The binder covered an exposed strand edge on its target, along with the neighbouring sheet surface and a tyrosine-bearing loop. The target was a DUF4625 domain-containing protein from Hymenobacter, and the binder was an 88-residue minibinder whose fourth strand paired with that edge while its first two helices rested alongside.

Target sequence: MKNPLLFLSLMLSCVACQKDDDASPKGVTIRVRNASPYAFESVLVNTNDGEQTYGALAMGQSTTYKSFTSAYRYAYVKVVTNGQTVEWQPIDYVGEKKLEDGKYTYVLNIEDLANRRISLQLEKN

Starting binder: SLSEILKFLRNLAQQYMEAAGDEEVWKERAKEMLDRIRELLKENGYKLLDEKISEDGLKAKLIYRKNNREITVFQEGRRIQLSSKEVQ

In silico complex, binder last:
């Protein structure tokens, strides 16, 4: 009755780093694309079952993929941009389902810091 | 702290999202969550600066302030989001 489960997470990490950046065998891998008119000095994403820091991210660019145990179409996001820390926490009760295993992009758009127009859009890859 | 408030809210929201229920249960959960947010912000020293709530109680914008940190709470239906920024 032992659970020797997460032995497989090792495969996921090593394979994901191997040259092609494709084909994680299990789980949810997510990258961030900066669709904002600001460069990000850092980006942190928390999906409630995992947390990843992606570091600096220029306008229009995407990060590498990182693994999460599970994720939803929305996530908590913390961004540092123009010397300001901006946090965004959706709280969504209706119809939320976990993402199927696969590769995804969180497309993050902080359209206007002053007006706090922030959106996150999920793309399946 | 704010990060502890947000961590607590994420865990509470997870529990609500895992519960199966009909439309009316989710509405009541959203109202409960908004009340919890108000309590947590007040307990952590945030003061309410502005509040606009629709007549049906399912759209809201609350603005809280502590020192130079401003928190805005948005509700639209069952969706509630918090954002924060430094305002000085």
């Amino acid at each position: 009755m032992k659970n020797p489960l997460l032995f497989l997470s090792l495969m996921l990490s090593c394979v994901a780093c191997q040259k092609d950046d494709d084909a994680s065998p299990k789980g949810v891998t997510i990258r961030v694309r900066n669709a904002s008119p600001y460069a990000f000095e850092s980006v942190l994403v928390n999906t409630n079952d995992g947390e990843q820091t992606y570091g600096a991210l220029a306008m229009g660019q995407s990060t590498t993929y990182k693994s999460f145990t599970s994720a939803y179409r929305y996530a908590y996001v913390k961004v540092v941009t123009n010397g300001q820390t901006v946090e965004w926490q959706p709280i969504d009760y209706v119809g939320e389902k976990k993402l199927e295993d696969g590769k995804y992009t969180y497309v993050l758009n902080i359209e206007d810091l002053a007006n706090r127009r922030i959106s996150l859009q999920l793309e399946k890859n | 702290s704010l990060s502890e408030i947000l961590k607590f809210l994420r865990n509470l929201a997870q529990q609500y999202m895992e519960a199966a229920g009909d439309e009316e249960v989710w509405k009541e959960r959203a109202k409960e969550m908004l009340d919890r947010i108000r309590e947590l912000l007040k307990e952590n020293g945030y003061k309410l600066l502005d509040e606009k709530i629709s007549e049906d109680g399912l759209k809201a914008k609350l603005i809280y302030r502590k020192n130079n940190r401003e928190i805005t709470v948005f509700q639209e239906g069952r969706r509630i989001q918090l954002s924060s920024k430094e305002v000085q």

The structures, and the verdicts on whether binding rose, fell or held steady, came from computation rather than measurement. Each step mutated the running best, initially the starting binder, and only improvements were carried forward.

## Step 1: S84→N

With S84→N, computed binding went down. This fourth-strand serine had paired its backbone with target E87 and also made a side-chain hydrogen bond there. The variant could not be placed reliably on the target; perhaps the longer asparagine fitted poorly beside the paired strands.

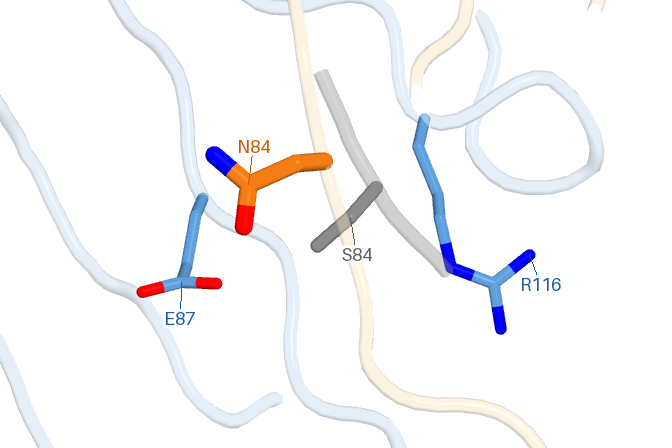
S84→N near target E87 and R116, with the old side chain gray, the new one orange and target residues blue. Dashes in these pictures mark polar contacts in a single prediction; the text follows the consensus of the predictions, so the two can differ.

## Step 2: R10→S

R10→S was expected to reduce affinity. From the first helix, arginine had lain against target N46 and Q89, hydrogen-bonding to the latter. No dependable complex emerged for serine, which was probably too short to reach them.

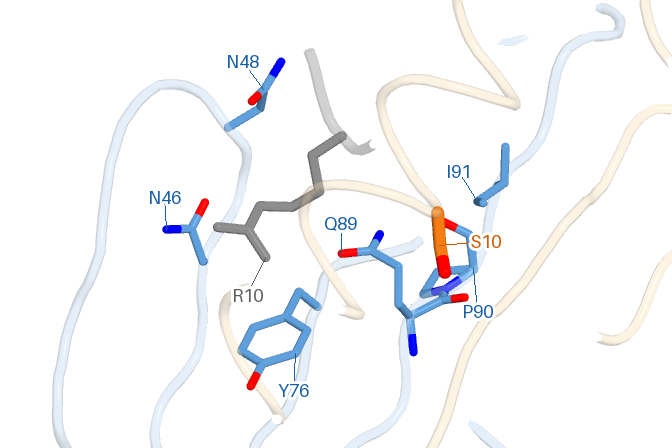
R10→S overlaid on the earlier pose, near target N46, Q89 and I91.

## Step 3: R10→L/Q14→F

Computed binding fell with R10→L/Q14→F. Neither hydrophobic side chain could reproduce the first helix's hydrogen bonds, from R10 to target Q89 and from Q14 to target N48 and Y72. That may explain the drop, but the new placement was uncertain and the mutations' effects could not be separated.

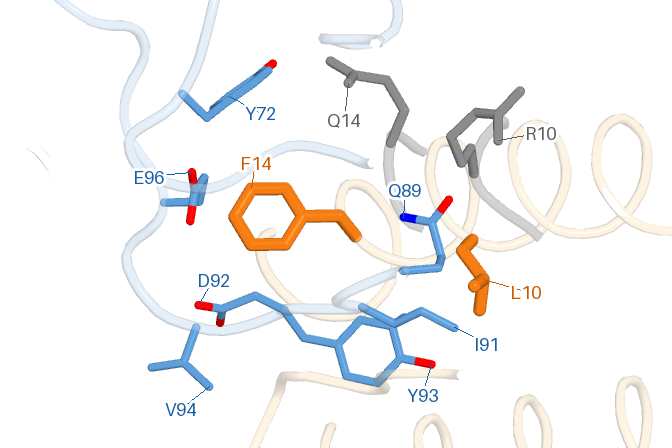
R10→L/Q14→F overlaid on the earlier pose, near target Y72, Q89 and Y93.

## Step 4: E70→F/Q81→R

The pair E70→F/Q81→R lowered computed binding. E70, on the binder's third strand, had formed a salt bridge with target R116, while Q81, on the fourth, had touched and hydrogen-bonded to target W88. Removing an acid and adding a base plausibly suited the region around that arginine poorly, though no reliable structure confirmed this.

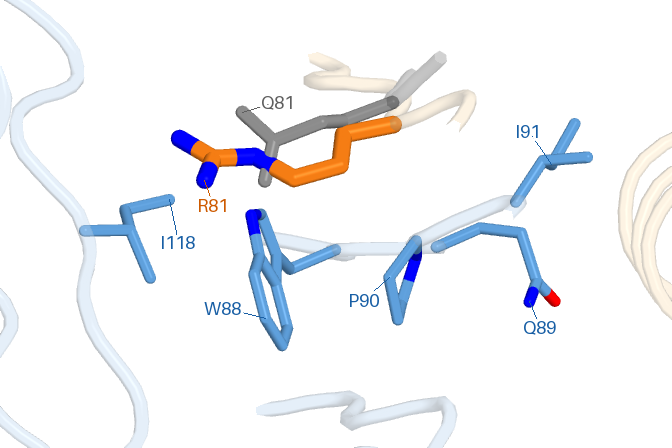
Q81→R overlaid on the earlier pose, near target W88 and P90.

## Step 5: L82→F

L82→F was predicted to weaken binding. Leucine's backbone had paired with target Q89 in the middle of the strand junction. Phenylalanine retains those backbone groups, so its bulk was the likelier problem, but the variant's position remained unresolved.

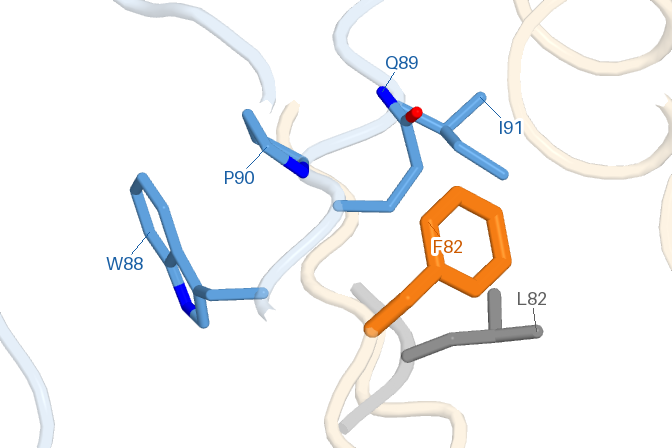
L82→F overlaid on the earlier pose, near target Q89 and I91.

## Step 6: N67→G/R78→Y

N67→G/R78→Y left computed binding about the same and was not kept. Binder loop position 67 had no lasting target contact either way. In another loop, R78 had rested on target V94, whereas tyrosine only grazed target D92. Binder Q14 and M17 also lost touch with target Y72, suggesting that these contacts mattered little.

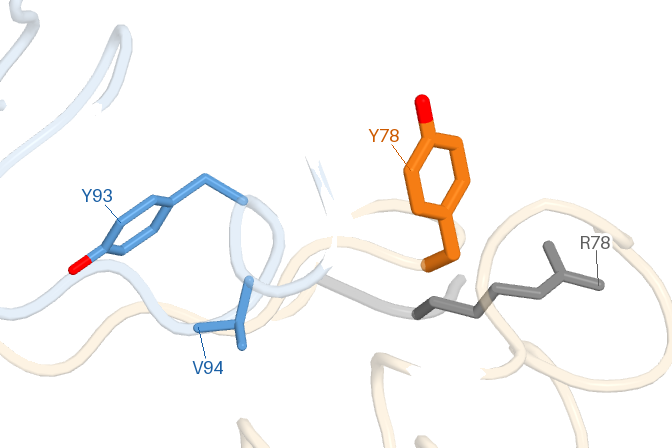
R78→Y near target Y93 and V94.

## Step 7: R79→P

Computed binding went down with R79→P. This fourth-strand arginine had formed a salt bridge with target D92 and a hydrogen bond with target Y74, despite lying near the target's positive R73. Proline offers neither interaction and tends to distort strands; with no trustworthy pose, either explanation remained possible.

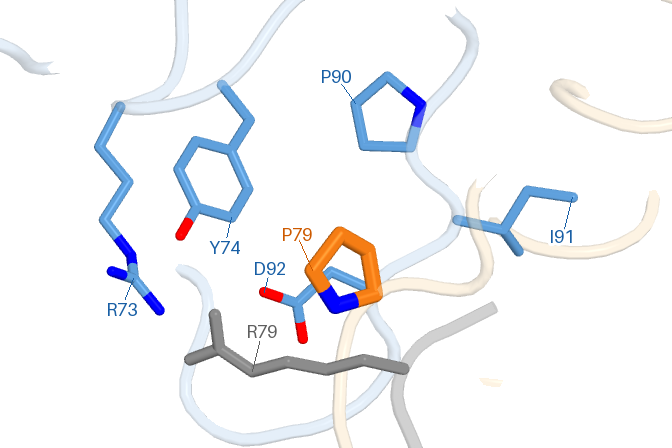
R79→P overlaid on the earlier pose, near target R73, Y74 and D92.

## Step 8: L82→Y

L82→Y was expected to reduce affinity. As with phenylalanine, a well-defined pairing with target Q89 gave way to an uncertain placement. Together, the results suggested too little room for an aromatic ring.

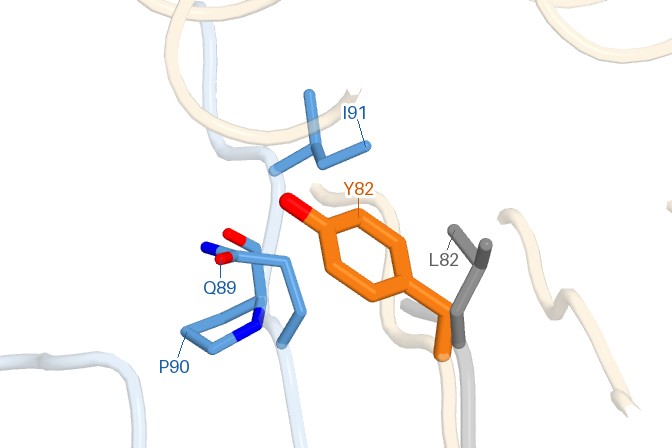
L82→Y overlaid on the earlier pose, near target Q89, P90 and I91.

## Step 9: R78→Q/Q81→R

R78→Q/Q81→R sent computed binding down. The original residues had contacted target V94 and W88, respectively; their replacements could not be located with confidence. Suspicion fell on Q81→R, shared with step 4, although it was never tested alone.

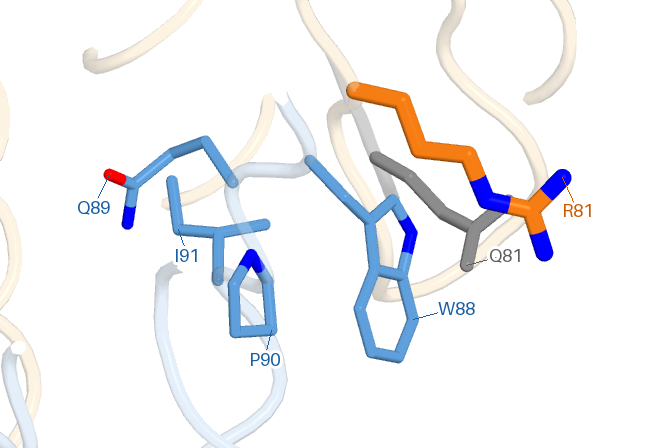
Q81→R near target W88, Q89 and P90.

## Step 10: M33→F

Computed binding held roughly steady with M33→F, so the starting binder remained the running best. The second-helix methionine had touched target I91 and Y93, and phenylalanine retained only I91. Binder Q14 gained contact with target V94, while it and M17 left target Y72. Either hydrophobic side chain seemed acceptable.

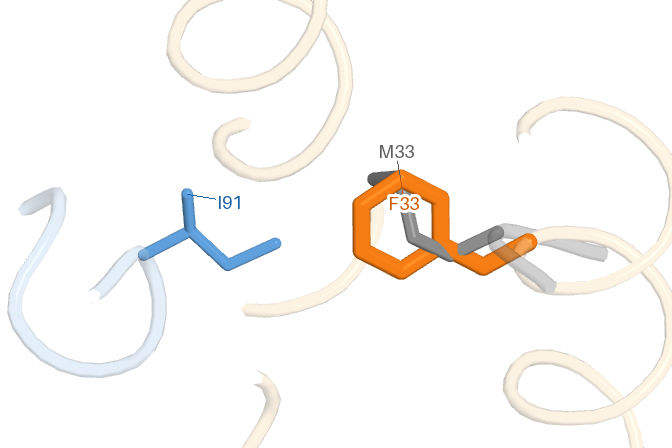
M33→F beside target I91, with the old binder overlaid on the new pose.

## Step 11: L6→W/M17→Q

With L6→W/M17→Q, computed binding went up, giving a new running best. On the first helix, tryptophan preserved leucine's contacts with target Y76 and Q89 and added packing and a hydrogen bond to target E87. Methionine had lain against target Y72, D92, Y93 and E96, whereas glutamine merely brushed target G95. The broad tryptophan ring was a plausible source of the gain, but neither mutation was isolated.

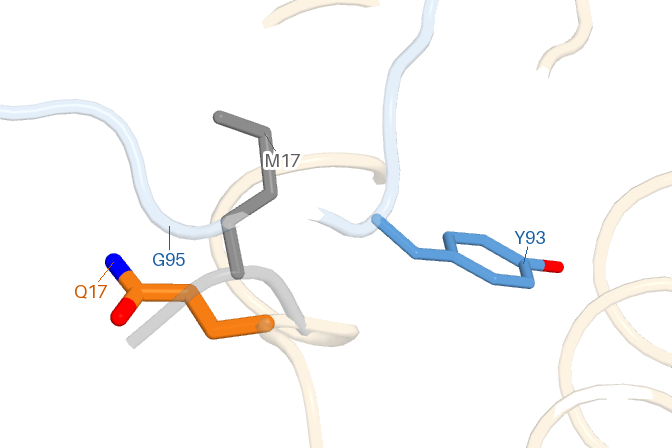
M17→Q near target Y93 and G95, with the old binder overlaid on the new pose.

## Step 12: S84→Y

S84→Y was expected to reduce affinity sharply. Serine had hydrogen-bonded to target E87, but tyrosine yielded no convincing complex. As asparagine had also fared worse, this position appeared to need a small side chain.

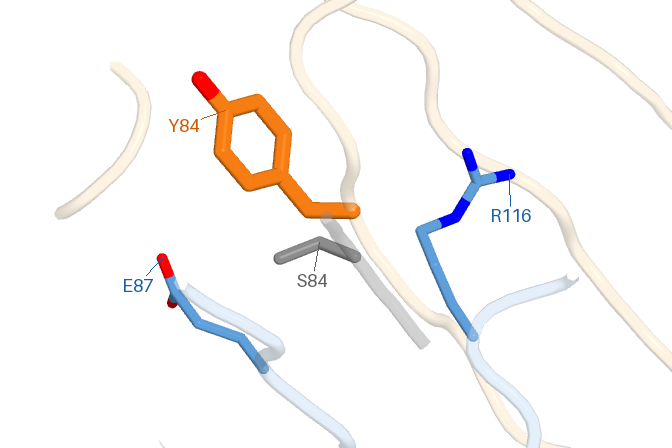
S84→Y near target E87 and R116.

## Step 13: A13→I

A13→I was expected to enhance affinity and joined the running best. Both residues touched target I91 from the first helix, but isoleucine probably covered that hydrophobic side chain more fully. Binder L2, W6 and R10 gained contacts with target Y76, W88 and I91, respectively. Hydrogen bonds from binder W6, R69 and Q81 disappeared, a loss apparently outweighed by the packing.

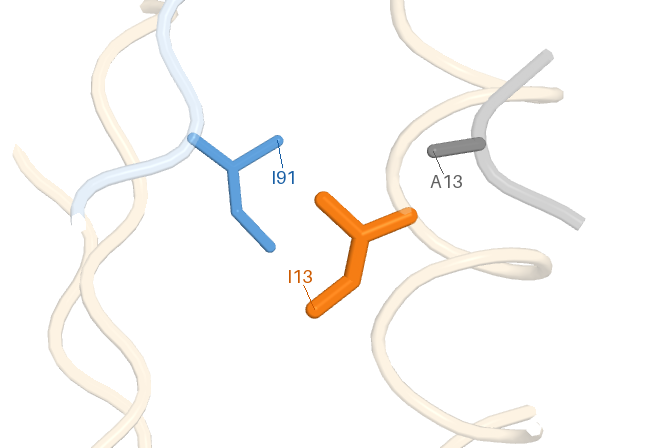
A13→I beside target I91, with the old binder overlaid on the new pose.

## Step 14: K85→V

Computed binding rose greatly with K85→V, which was carried forward. The fourth-strand lysine had touched target L113 but held its positive charge near target R116. Valine instead nestled against target Q84 and R116. Relief of repulsion and valine's preference for strands probably both helped. Elsewhere, binder L2 reached target N46, and binder T72 lost its hydrogen bond to target R116.

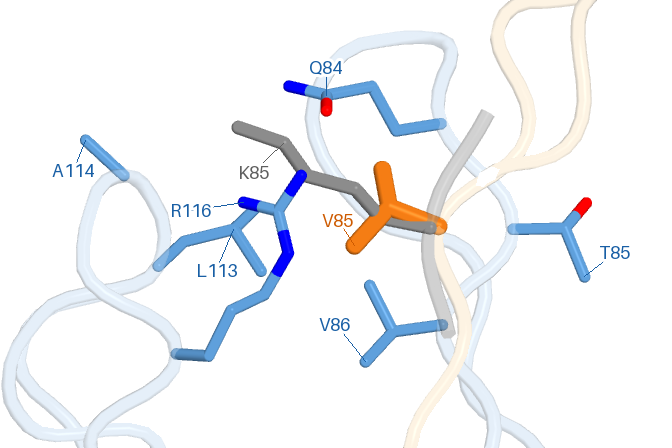
K85→V near target Q84, L113 and R116.

## Step 15: R69→K/E86→D

R69→K/E86→D drove computed binding far down. The third-strand arginine had formed a salt bridge with target E87, while lysine found no steady partner. On the fourth strand, E86's backbone pairing with target T85 gave way to different hydrogen bonds with target Q84 and T85. The binder shifted, losing packing at L2 and W6. Preserving charge was evidently insufficient, perhaps because reach and shape mattered at one or both positions.

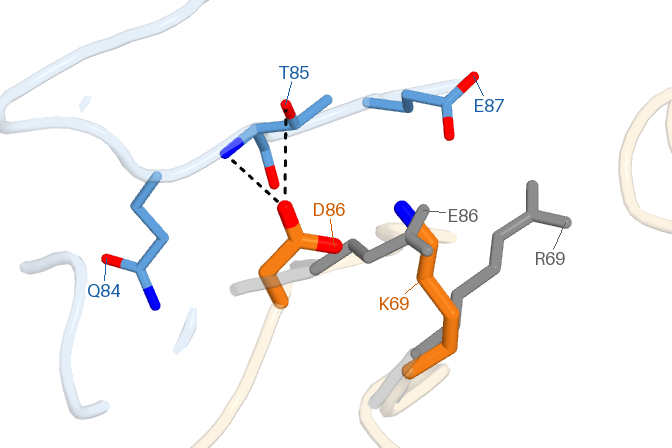
R69→K/E86→D near target Q84, T85 and E87.

## Step 16: R10→L

A large drop in computed binding followed R10→L. Arginine had by then been leaning on target I91; leucine touched target Q89 instead. Binder L2 lost target N46 and Y76, and binder W6 lost target W88. Together with the serine result, this suggested that arginine's long, polar-tipped side chain helped seat the first helix.

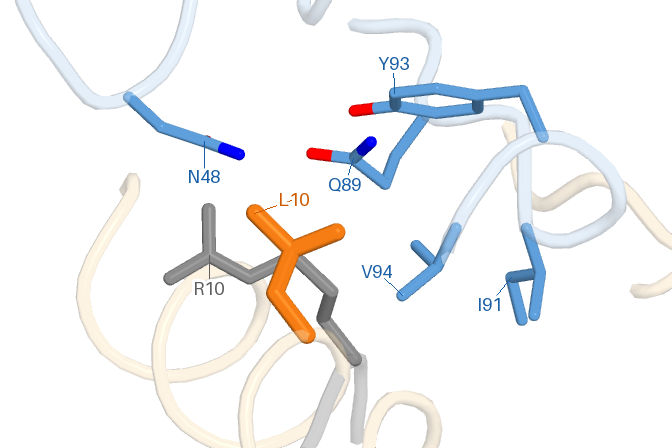
R10→L near target N48, Q89 and I91.

## What the predictions favored

The overall best design carried L6→W/A13→I/M17→Q/K85→V. Its computed binding was far above that of the start, and its interface was confidently predicted.

Final binder: SLSEIWKFLRNLIQQYQEAAGDEEVWKERAKEMLDRIRELLKENGYKLLDEKISEDGLKAKLIYRKNNREITVFQEGRRIQLSSVEVQ

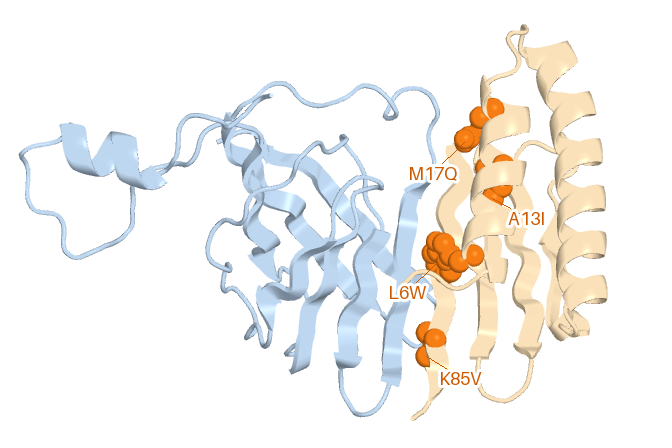
The final complex, with the target pale blue, the binder pale orange and the mutated side chains as orange spheres.

The predictions favored an intact strand junction, with the backbones of binder I80, L82, S84 and E86 paired to target I91, Q89, E87 and T85. Along the binder strand, they preferred leucine at 82, small serine at 84 and uncharged valine at 85, beside target R116. On the first helix, they favored arginine at 10 and hydrophobic isoleucine at 13, both against target I91, and tryptophan at 6 together with glutamine at 17. The best design also retained salt bridges from binder R69 to target E87 and from binder E70 to target R116.

The changes to avoid, by these predictions, were aromatic rings at binder position 82, larger residues at 84, proline at 79, shorter side chains at 10 and positive charge next to target R116.